Designing a minibinder against a bacterial cytidine deaminase

The target is a bacterial cytidine deaminase: MDIKKDNAMYMEIALLTSKRSYAKRLKVGCVIVKNHSIISFGWNGMPTGYDNCCEDEVDGKLITKPEVQHAELNAIAKLAQNGYSSEGAKIFITHSPCLHCSLLIQKCGIKEVYYHTTYRSSDGLEFLKKSGIKVEQL

The starting binder is: GEEEEEFEKLLEDFFSNEDLAEFFRELYKALSKDLTPSQKKIFAKMFEKAIKEIKKENLNNFGRNAALINILLMIRKELKEEEEKEKQ

The two are predicted to dock like this:
């Protein structure tokens, strides 16, 4: 009831964060919640100090630059940079995490993963479920 | 109005990053969308107060953003809870 309304609101905020992404192919947003508080948020984009354009154009096709950082990475990295733990946290991601981000999520002690849109591969979601992490589509 | 101009200036002064200012502007609009006109006035005043109080804190941008988001969520929750009590 209140928990479900809170989780829906956290996902709405994650969707709002995704609007800040300069990526043309896919805009991803993320919030991390602990003790009923948002402790971090982020979106996919180029590293600090780089131009914001996330794609190269090759033969008329947009190719995502390899330096583009995932929303999950940006949100988690901010916690580490600022000395905060994500142990026991919830994470809300606009798109299902890839395997690499899922490994990071698990290693950071995050216990609940919520995603809005299924994205291509299920390898990340399968890993999270096998690891005993709650995974739910919102 | 004078209140809207003060609010926009407060956002511009508080955020040096235009992307963050726009995010918080959109968040404010989303959180206030289903509020009554009376509640919107209270929400705006409490938001302005929150920004001023956070500026007094010697926080980095990470801490400021986290504090502001959570204060906005708390204010909205309190306004909605008061509305429910009045319907009883």
């Amino acid at each position: 009831m209140d928990i479900k309304k809170d989780n829906a609101m956290y996902m709405e905020i994650a969707l709002l964060t995704s609007k800040r992404s300069y990526a043309k192919r896919l805009k991803v947003g993320c919030v991390i919640v602990k003790n009923h508080s948002i402790i971090s948020f982020g979106w996919n984009g180029m590293p600090t100090g780089y131009d914001n354009c996330c794609e190269d154009e090759v033969d008329g096709k947009l190719i995502t630059k390899p330096e583009v950082q995932h929303a999950e990475l940006n949100a988690i990295a901010k916690l580490a940079q600022n000395g905060y733990s994500s142990e026991g946290a919830k994470i809300f991601i606009t798109h299902s995490p890839c395997l690499h981000c899922s490994l990071l999520i698990q290693k950071c002690g995050i216990k609940e993963v919520y995603y809005h849109t299924t994205y291509r591969s299920s390898d990340g979601l399968e890993f999270l479920k096998k690891s005993g992490i709650k995974v739910e589509q919102l | 109005g004078e209140e809207e101009e003060e609010f926009e200036k407060l956002l511009e002064d508080f955020f040096s990053n235009e992307d963050l200012a726009e995010f918080f502007r959109e968040l404010y609009k989303a959180l206030s969308k289903d509020l009554t006109p009376s509640q919107k006035k209270i929400f705006a005043k409490m938001f302005e107060k929150a920004i001023k109080e956070i500026k007094k804190e010697n926080l980095n941008n990470f801490g400021r953003n986290a504090a502001l988001i959570n204060i906005l969520l708390m204010i909205r929750k309190e306004l909605k809870e008061e509305e429910e009590k009045e319907k009883q």

Every structure and outcome here is a computed prediction, not a laboratory measurement.

Q: In the first round, what do the binder substitutions Leu20Tyr, Leu27Phe, Ala66Leu and Arg76Glu do?

A: The model finds this variant less likely to bind and cannot place it reliably. Originally, Leu20 rests on target Phe41, Leu27 meets target Ile13 and Leu16, and Ala66 grazes target Ile38, while Arg76 has no lasting contact. Enlarging three side chains may crowd the interface, but no single one can be blamed. The starting design stays.

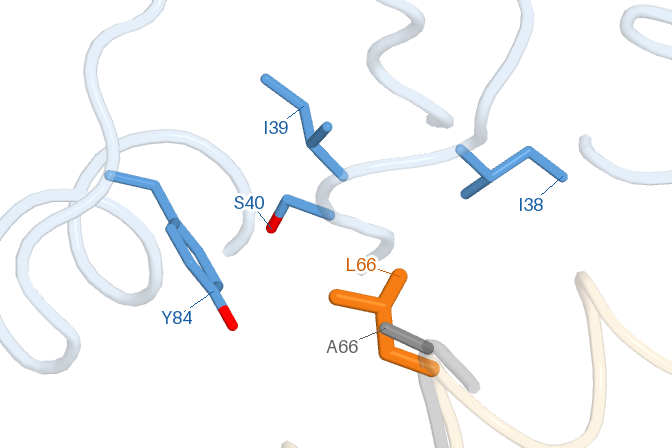
Ala66Leu near target Ile38, Ile39, Ser40 and Tyr84, with the old side chain gray, the new one orange and target residues blue. Here and below, any dashes link polar atoms that lie close in one sampled model; the text counts only contacts that most of the models share.

Q: What about Asn17Asp, Phe23Trp, Gly63Ala and Ile75Val?

A: Binding becomes more likely, by the model, and all four carry forward. On the binder's second helix, Trp23 keeps phenylalanine's contacts with target Leu16, Thr17, Arg20 and Phe41, gives up Ile13, and adds a hydrogen bond to Thr17. Tryptophan's ring NH allows that bond, a plausible but unisolated source of the gain. Ala63 only brushes target Tyr84, and positions 17 and 75 stay off the interface.

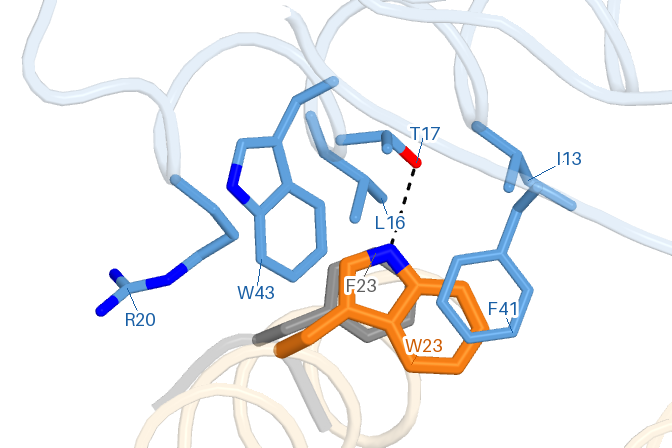
Phe23Trp among target Ile13, Leu16, Thr17, Arg20, Phe41 and Trp43.

Q: How do Trp23Ile, Leu27Arg, Phe62Thr and Ile69Leu fare?

A: The result is far less likely to bind in the model, with no dependable pose, and is dropped. It removes both the Trp23 ring and that of Phe62, which lies against target Lys78, Asn82 and Tyr84. It also puts a charge where Leu27 meets target Ile13 and reshapes the contact with target Ile38 and Phe41 at position 69. Any of these could hurt.

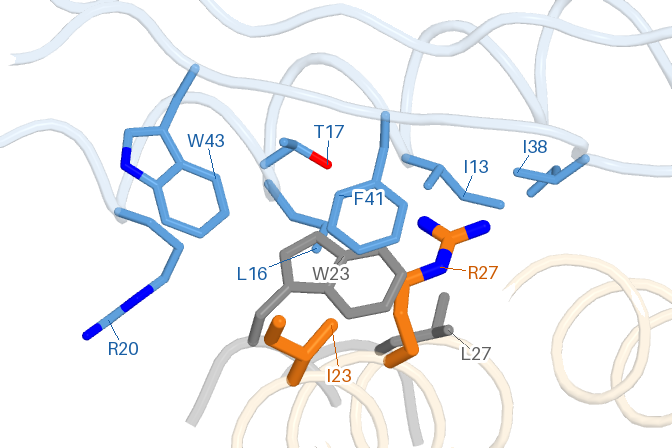
Trp23Ile and Leu27Arg, overlaid on the earlier pose, near target Ile13, Leu16, Thr17, Arg20 and Phe41.

Q: And Trp23Gln alone?

A: Predicted binding is far less likely, and again no pose is trustworthy. Glutamine can donate a hydrogen bond, but it lacks the broad ring that covers target Leu16, Thr17, Arg20 and Phe41. That surface therefore seems essential, and Trp23 stays.

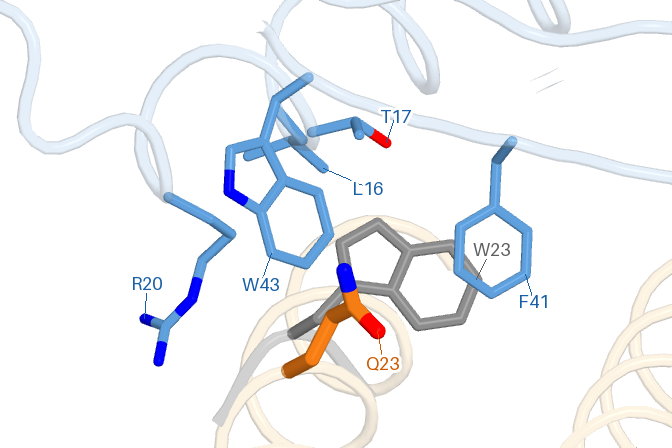
Trp23Gln beside target Leu16, Thr17, Arg20, Phe41 and Trp43.

Q: What does Ala66Ile do?

A: It makes the binder more likely to bind, by the model, and joins the best design so far. Alanine, on the fourth helix, has no lasting contact here, whereas isoleucine reaches Ile39 and Phe41 on a target strand. It probably fills a hydrophobic gap. Leucine here was tried only alongside other substitutions, so the two cannot be compared directly.

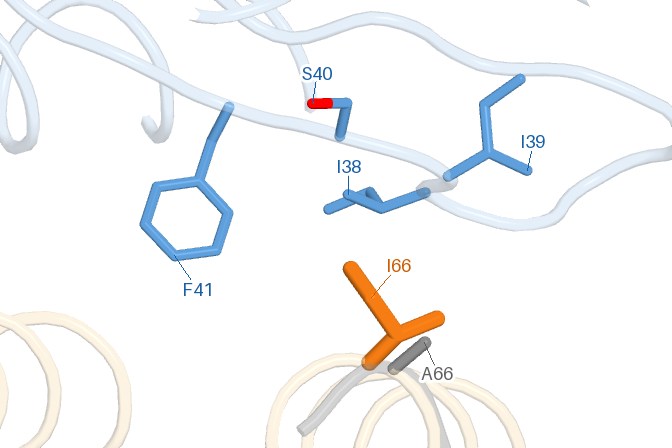
Ala66Ile beside target Ile38, Ile39, Ser40 and Phe41.

Q: What follows from Leu20Gly, Glu26Met, Ala30Val and Lys77Asp?

A: The model rates binding less likely, so none is kept. Met26, Val30 and Asp77 make fuller contact with target Leu16, Glu12 and Met1, respectively. However, Gly20 loses leucine's hold on target Phe41, and nearby binder residues lose packing against target Thr17, Arg20 and Tyr22. Glycine may loosen the second helix, though this round cannot single it out.

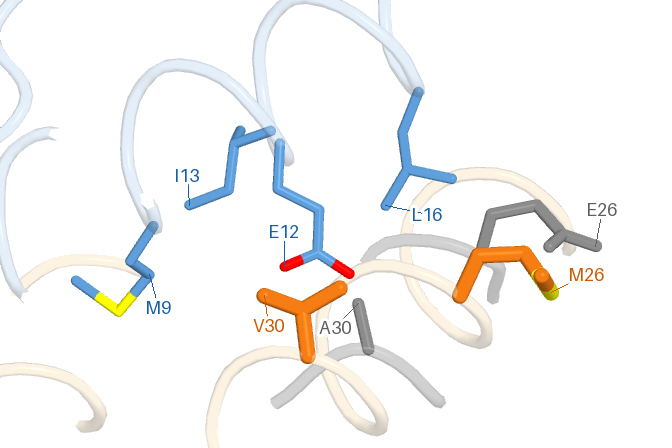
Ala30Val and Glu26Met near target Met9, Glu12, Ile13 and Leu16.

Q: How does the binder take Asn60Tyr, Ile66Tyr, Ile69Val and Arg76Leu?

A: Its modelled chance of binding falls sharply, and the set is discarded. Tyr66 spreads along the target strand from Ile38 to Phe41, but Tyr60 loses the loop's hydrogen bond to target Asn82. The shorter Val69 leaves target Phe41 and hardly reaches Ile38, while Leu76 gives up a glancing touch on target Met9. Binder Asp19 also loses target Tyr22, perhaps because the bulky Tyr66 shifts the fit.

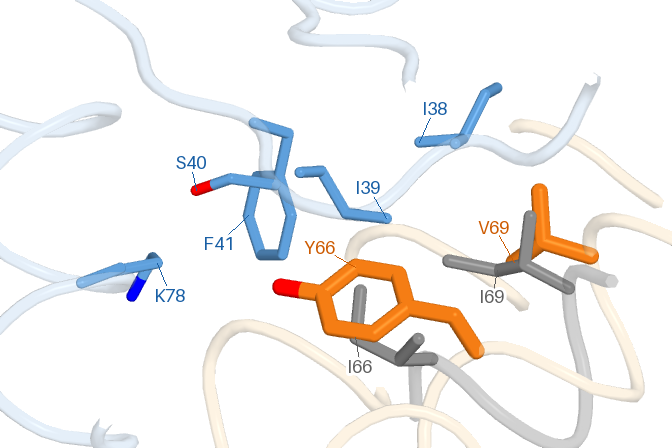
Ile66Tyr and Ile69Val near target Ile38, Ile39, Ser40, Phe41 and Lys78.

Q: What happens with Asp19Gln, Trp23Glu, Asn70Thr and Lys77Ser?

A: This variant is far less likely to bind, by the model, which finds no convincing placement. Losing Trp23 could be enough, judging by Trp23Gln. The round also replaces Asp19, which hydrogen-bonds to target Tyr22, and Asn70, which hydrogen-bonds to the backbone of target Ile38. Lys77 was only skimming target Met1. Nothing carries forward.

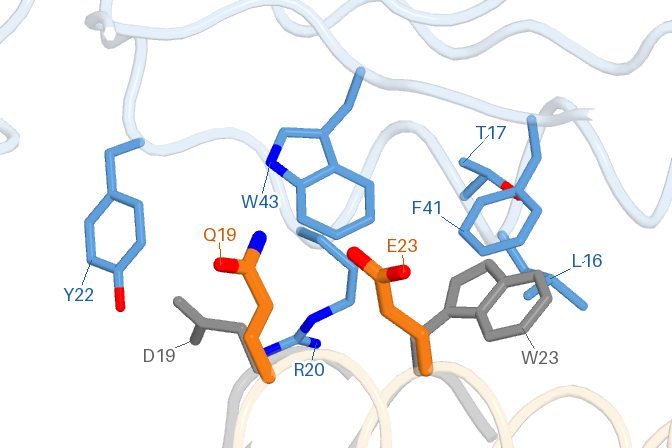
Trp23Glu and Asp19Gln, overlaid on the earlier pose, near target Leu16, Thr17, Arg20, Tyr22 and Phe41.

Q: Where do Glu22Asp, Glu26Ile and Lys77Met lead?

A: They lead to a design far less likely to bind in the model, and are set aside. Each gains something locally: Asp22 adds a salt bridge to its packing on target Arg20, while Ile26 and Met77 settle against target Leu16 and Met1. Meanwhile, Asp19 loses target Tyr22 and Trp23 loses target Leu16. The new contacts seem to come at the expense of more useful ones.

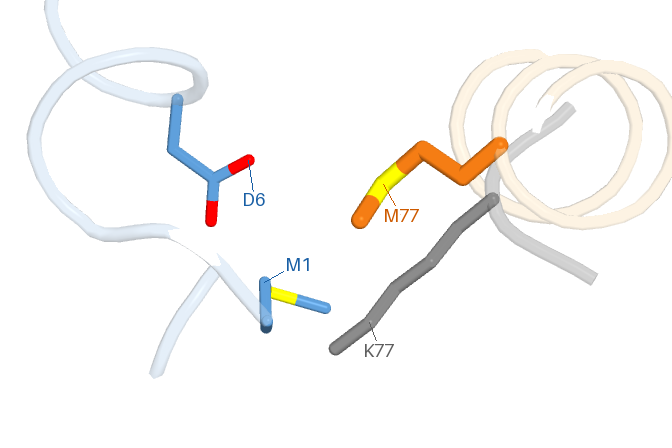
Lys77Met beside target Met1 and Asp6.

Q: What is the effect of Asp19Glu, Met46Gly and Leu73Ile?

A: The model judges binding more likely, and all three enter the best design so far. Glu19, one carbon longer than aspartate, keeps the hydrogen bond and packing with target Tyr22 and adds a salt bridge to target Arg20. Ile73 meets target Met9 and Ile38 as leucine did, and position 46, on the third helix, stays clear of the target. The salt bridge is an appealing explanation, but it is not tested alone.

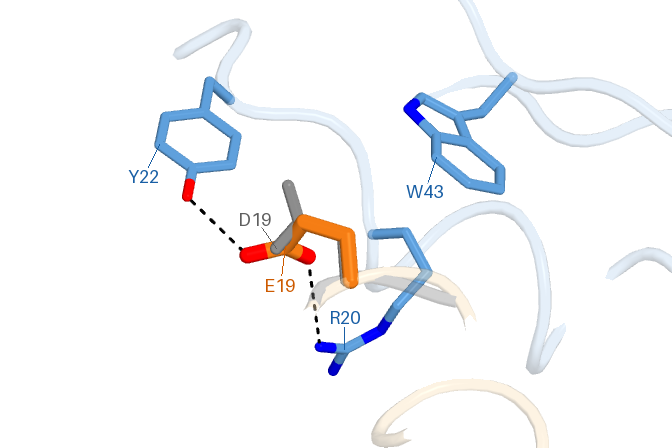
Asp19Glu near target Arg20, Tyr22 and Trp43.

Q: What does Asp34Tyr do in a binder loop?

A: It leaves the binder less likely to bind, by the model, so Asp34 stays. Neither side chain holds a contact with the target, yet Glu19 loses its salt bridge to target Arg20 and Trp23 loses target Leu16. The effect is presumably indirect, and the contacts do not reveal how it arises.

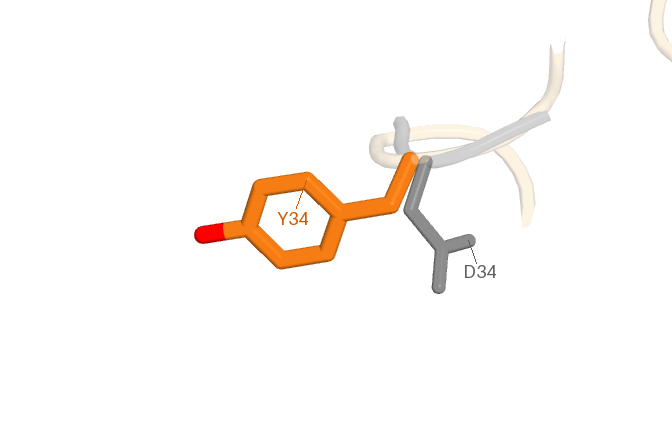
Asp34Tyr, with no target residue close enough to draw.

Q: What if Asp34Tyr comes with Lys77Gln and Glu83Gln?

A: Binding is again predicted to be less likely, and these are dropped. In the best design so far, Lys77 forms a salt bridge with target Asp6, whereas neutral glutamine only grazes Asp6 and Met9. Positions 34 and 83 remain off the interface. Since Asp34Tyr hurts alone, the cost of losing the salt bridge is unclear.

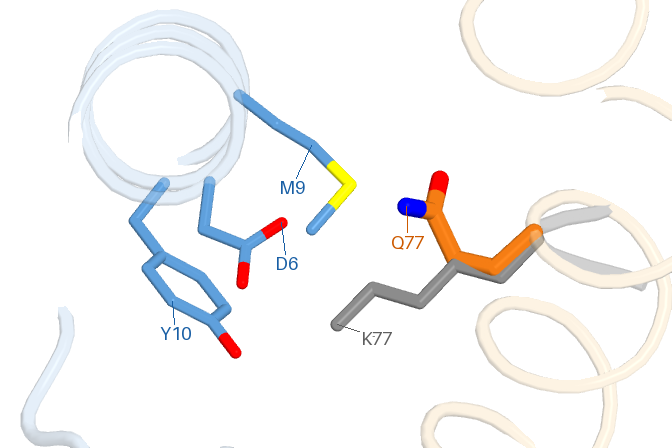
Lys77Gln near target Asp6, Met9 and Tyr10.

Q: How about Asp13Lys, Glu26Thr and Ile69Val?

A: The model calls this combination less likely to bind, and it is not kept. Glu26 lightly touches target Leu16 and Lys19, while Thr26 instead hydrogen-bonds to target Arg20. That arginine trades its salt bridge with binder Glu19 for one with Glu22, and Glu19 also leaves target Tyr22. Val69 again falls short of target Phe41, and position 13 makes no lasting contact. The rearranged polar network and thinner packing may both contribute.

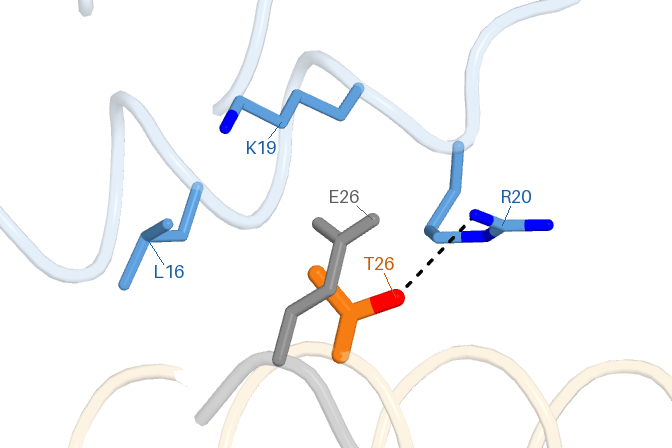
Glu26Thr near target Leu16, Lys19 and Arg20.

Q: What do Leu20Phe, Ile69Val and Lys77His bring?

A: They bring a lower predicted likelihood of binding and are rejected. Phe20 rests on target Phe41 just as leucine does, but Val69 loses that residue, and His77 exchanges the salt bridge to target Asp6 for a faint touch on Met1. Glu19 loses its bridge to target Arg20 too. Every variant with Val69 has done worse, though always with other substitutions present.

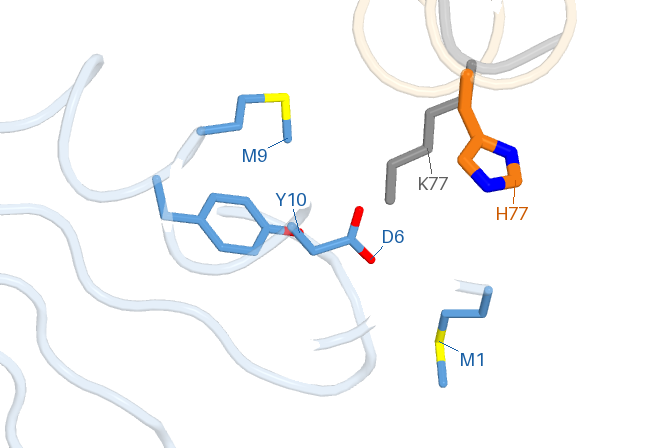
Lys77His near target Met1, Asp6, Met9 and Tyr10.

Q: Does Ser38Lys matter?

A: The binder is about as likely to bind as before, by the model. Neither side chain engages the target from this spot on the third helix, which may be why the added charge is tolerated. Ser38 is retained.

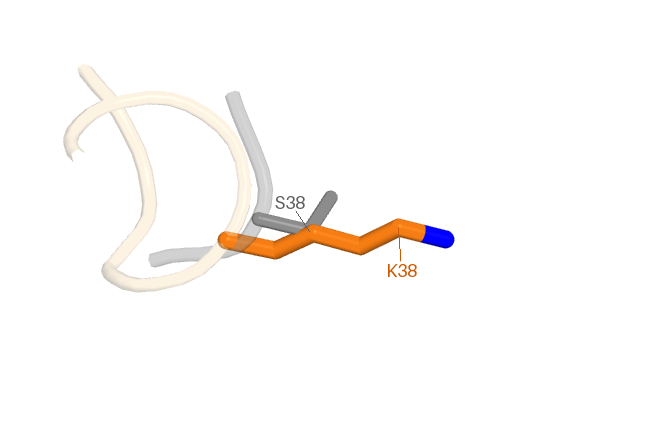
Ser38Lys, with no target residue close enough to draw.

Q: What does Glu26Thr do by itself?

A: Binding becomes far less likely in the model, so Glu26 stays. This time threonine presses on target Leu16, which glutamate only skims. Trp23 loses that same leucine, Glu19 loses its bridge to target Arg20, and Ile69 loses target Phe41. A branched side chain with a weaker taste for helices may disturb how the second helix sits.

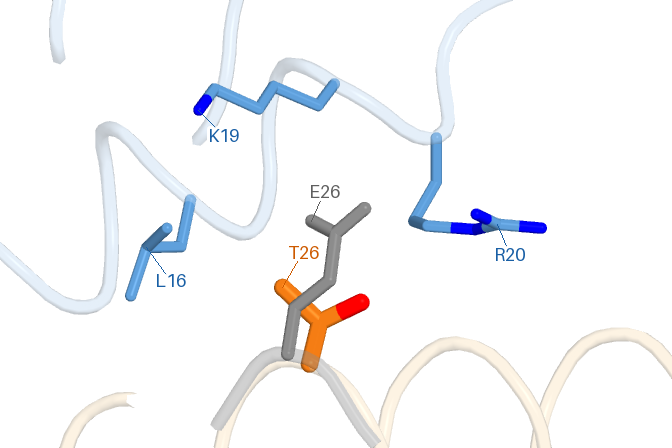
Glu26Thr beside target Leu16, Lys19 and Arg20.

The best design overall comes from round ten and combines the substitutions of rounds two, five and ten. The model finds it far more likely to bind than the start and is confident in its interface.

Its sequence is: GEEEEEFEKLLEDFFSDEELAEWFRELYKALSKDLTPSQKKIFAKGFEKAIKEIKKENLNNFARNIALINILIMVRKELKEEEEKEKQ

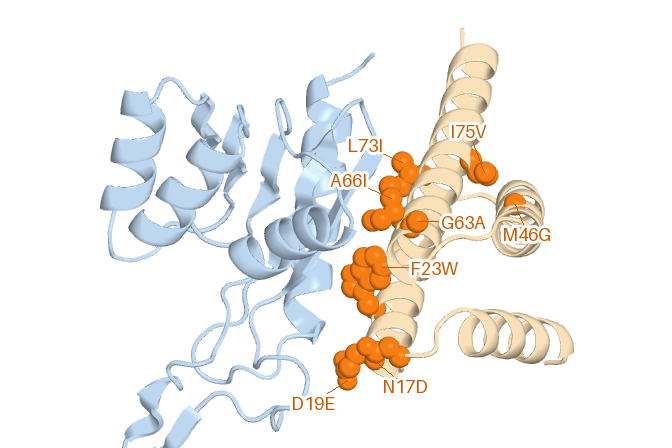
The final complex, with the target pale blue, the binder pale orange and side chains that differ from the start as orange spheres.

For this target, the predictions favor a hydrophobic center carried by the binder's second and fourth helices. Position 23 calls for a large aromatic, preferably tryptophan, to cover target Leu16, Thr17, Arg20 and Phe41. Leu20, Ile66 and Ile69 surround target Phe41, with isoleucine at 66 the one gain shown in isolation. Leu27 covers target Ile13 and Leu16, Ile73 meets target Met9 and Ile38, and Phe62 lies against target Lys78, Asn82 and Tyr84.

Around that center, the favored design places matching polar groups: Glu19 for target Arg20 and Tyr22, Lys77 for target Asp6, Asn60 for target Asn82, and Asn70 for the backbone of target Ile38. Their individual contributions remain untested.

The predictions argue against losing the ring at 23, threonine at 26, tyrosine at 34 and, less certainly, valine at 69. They also warn against extra contacts at the edge when these displace established ones.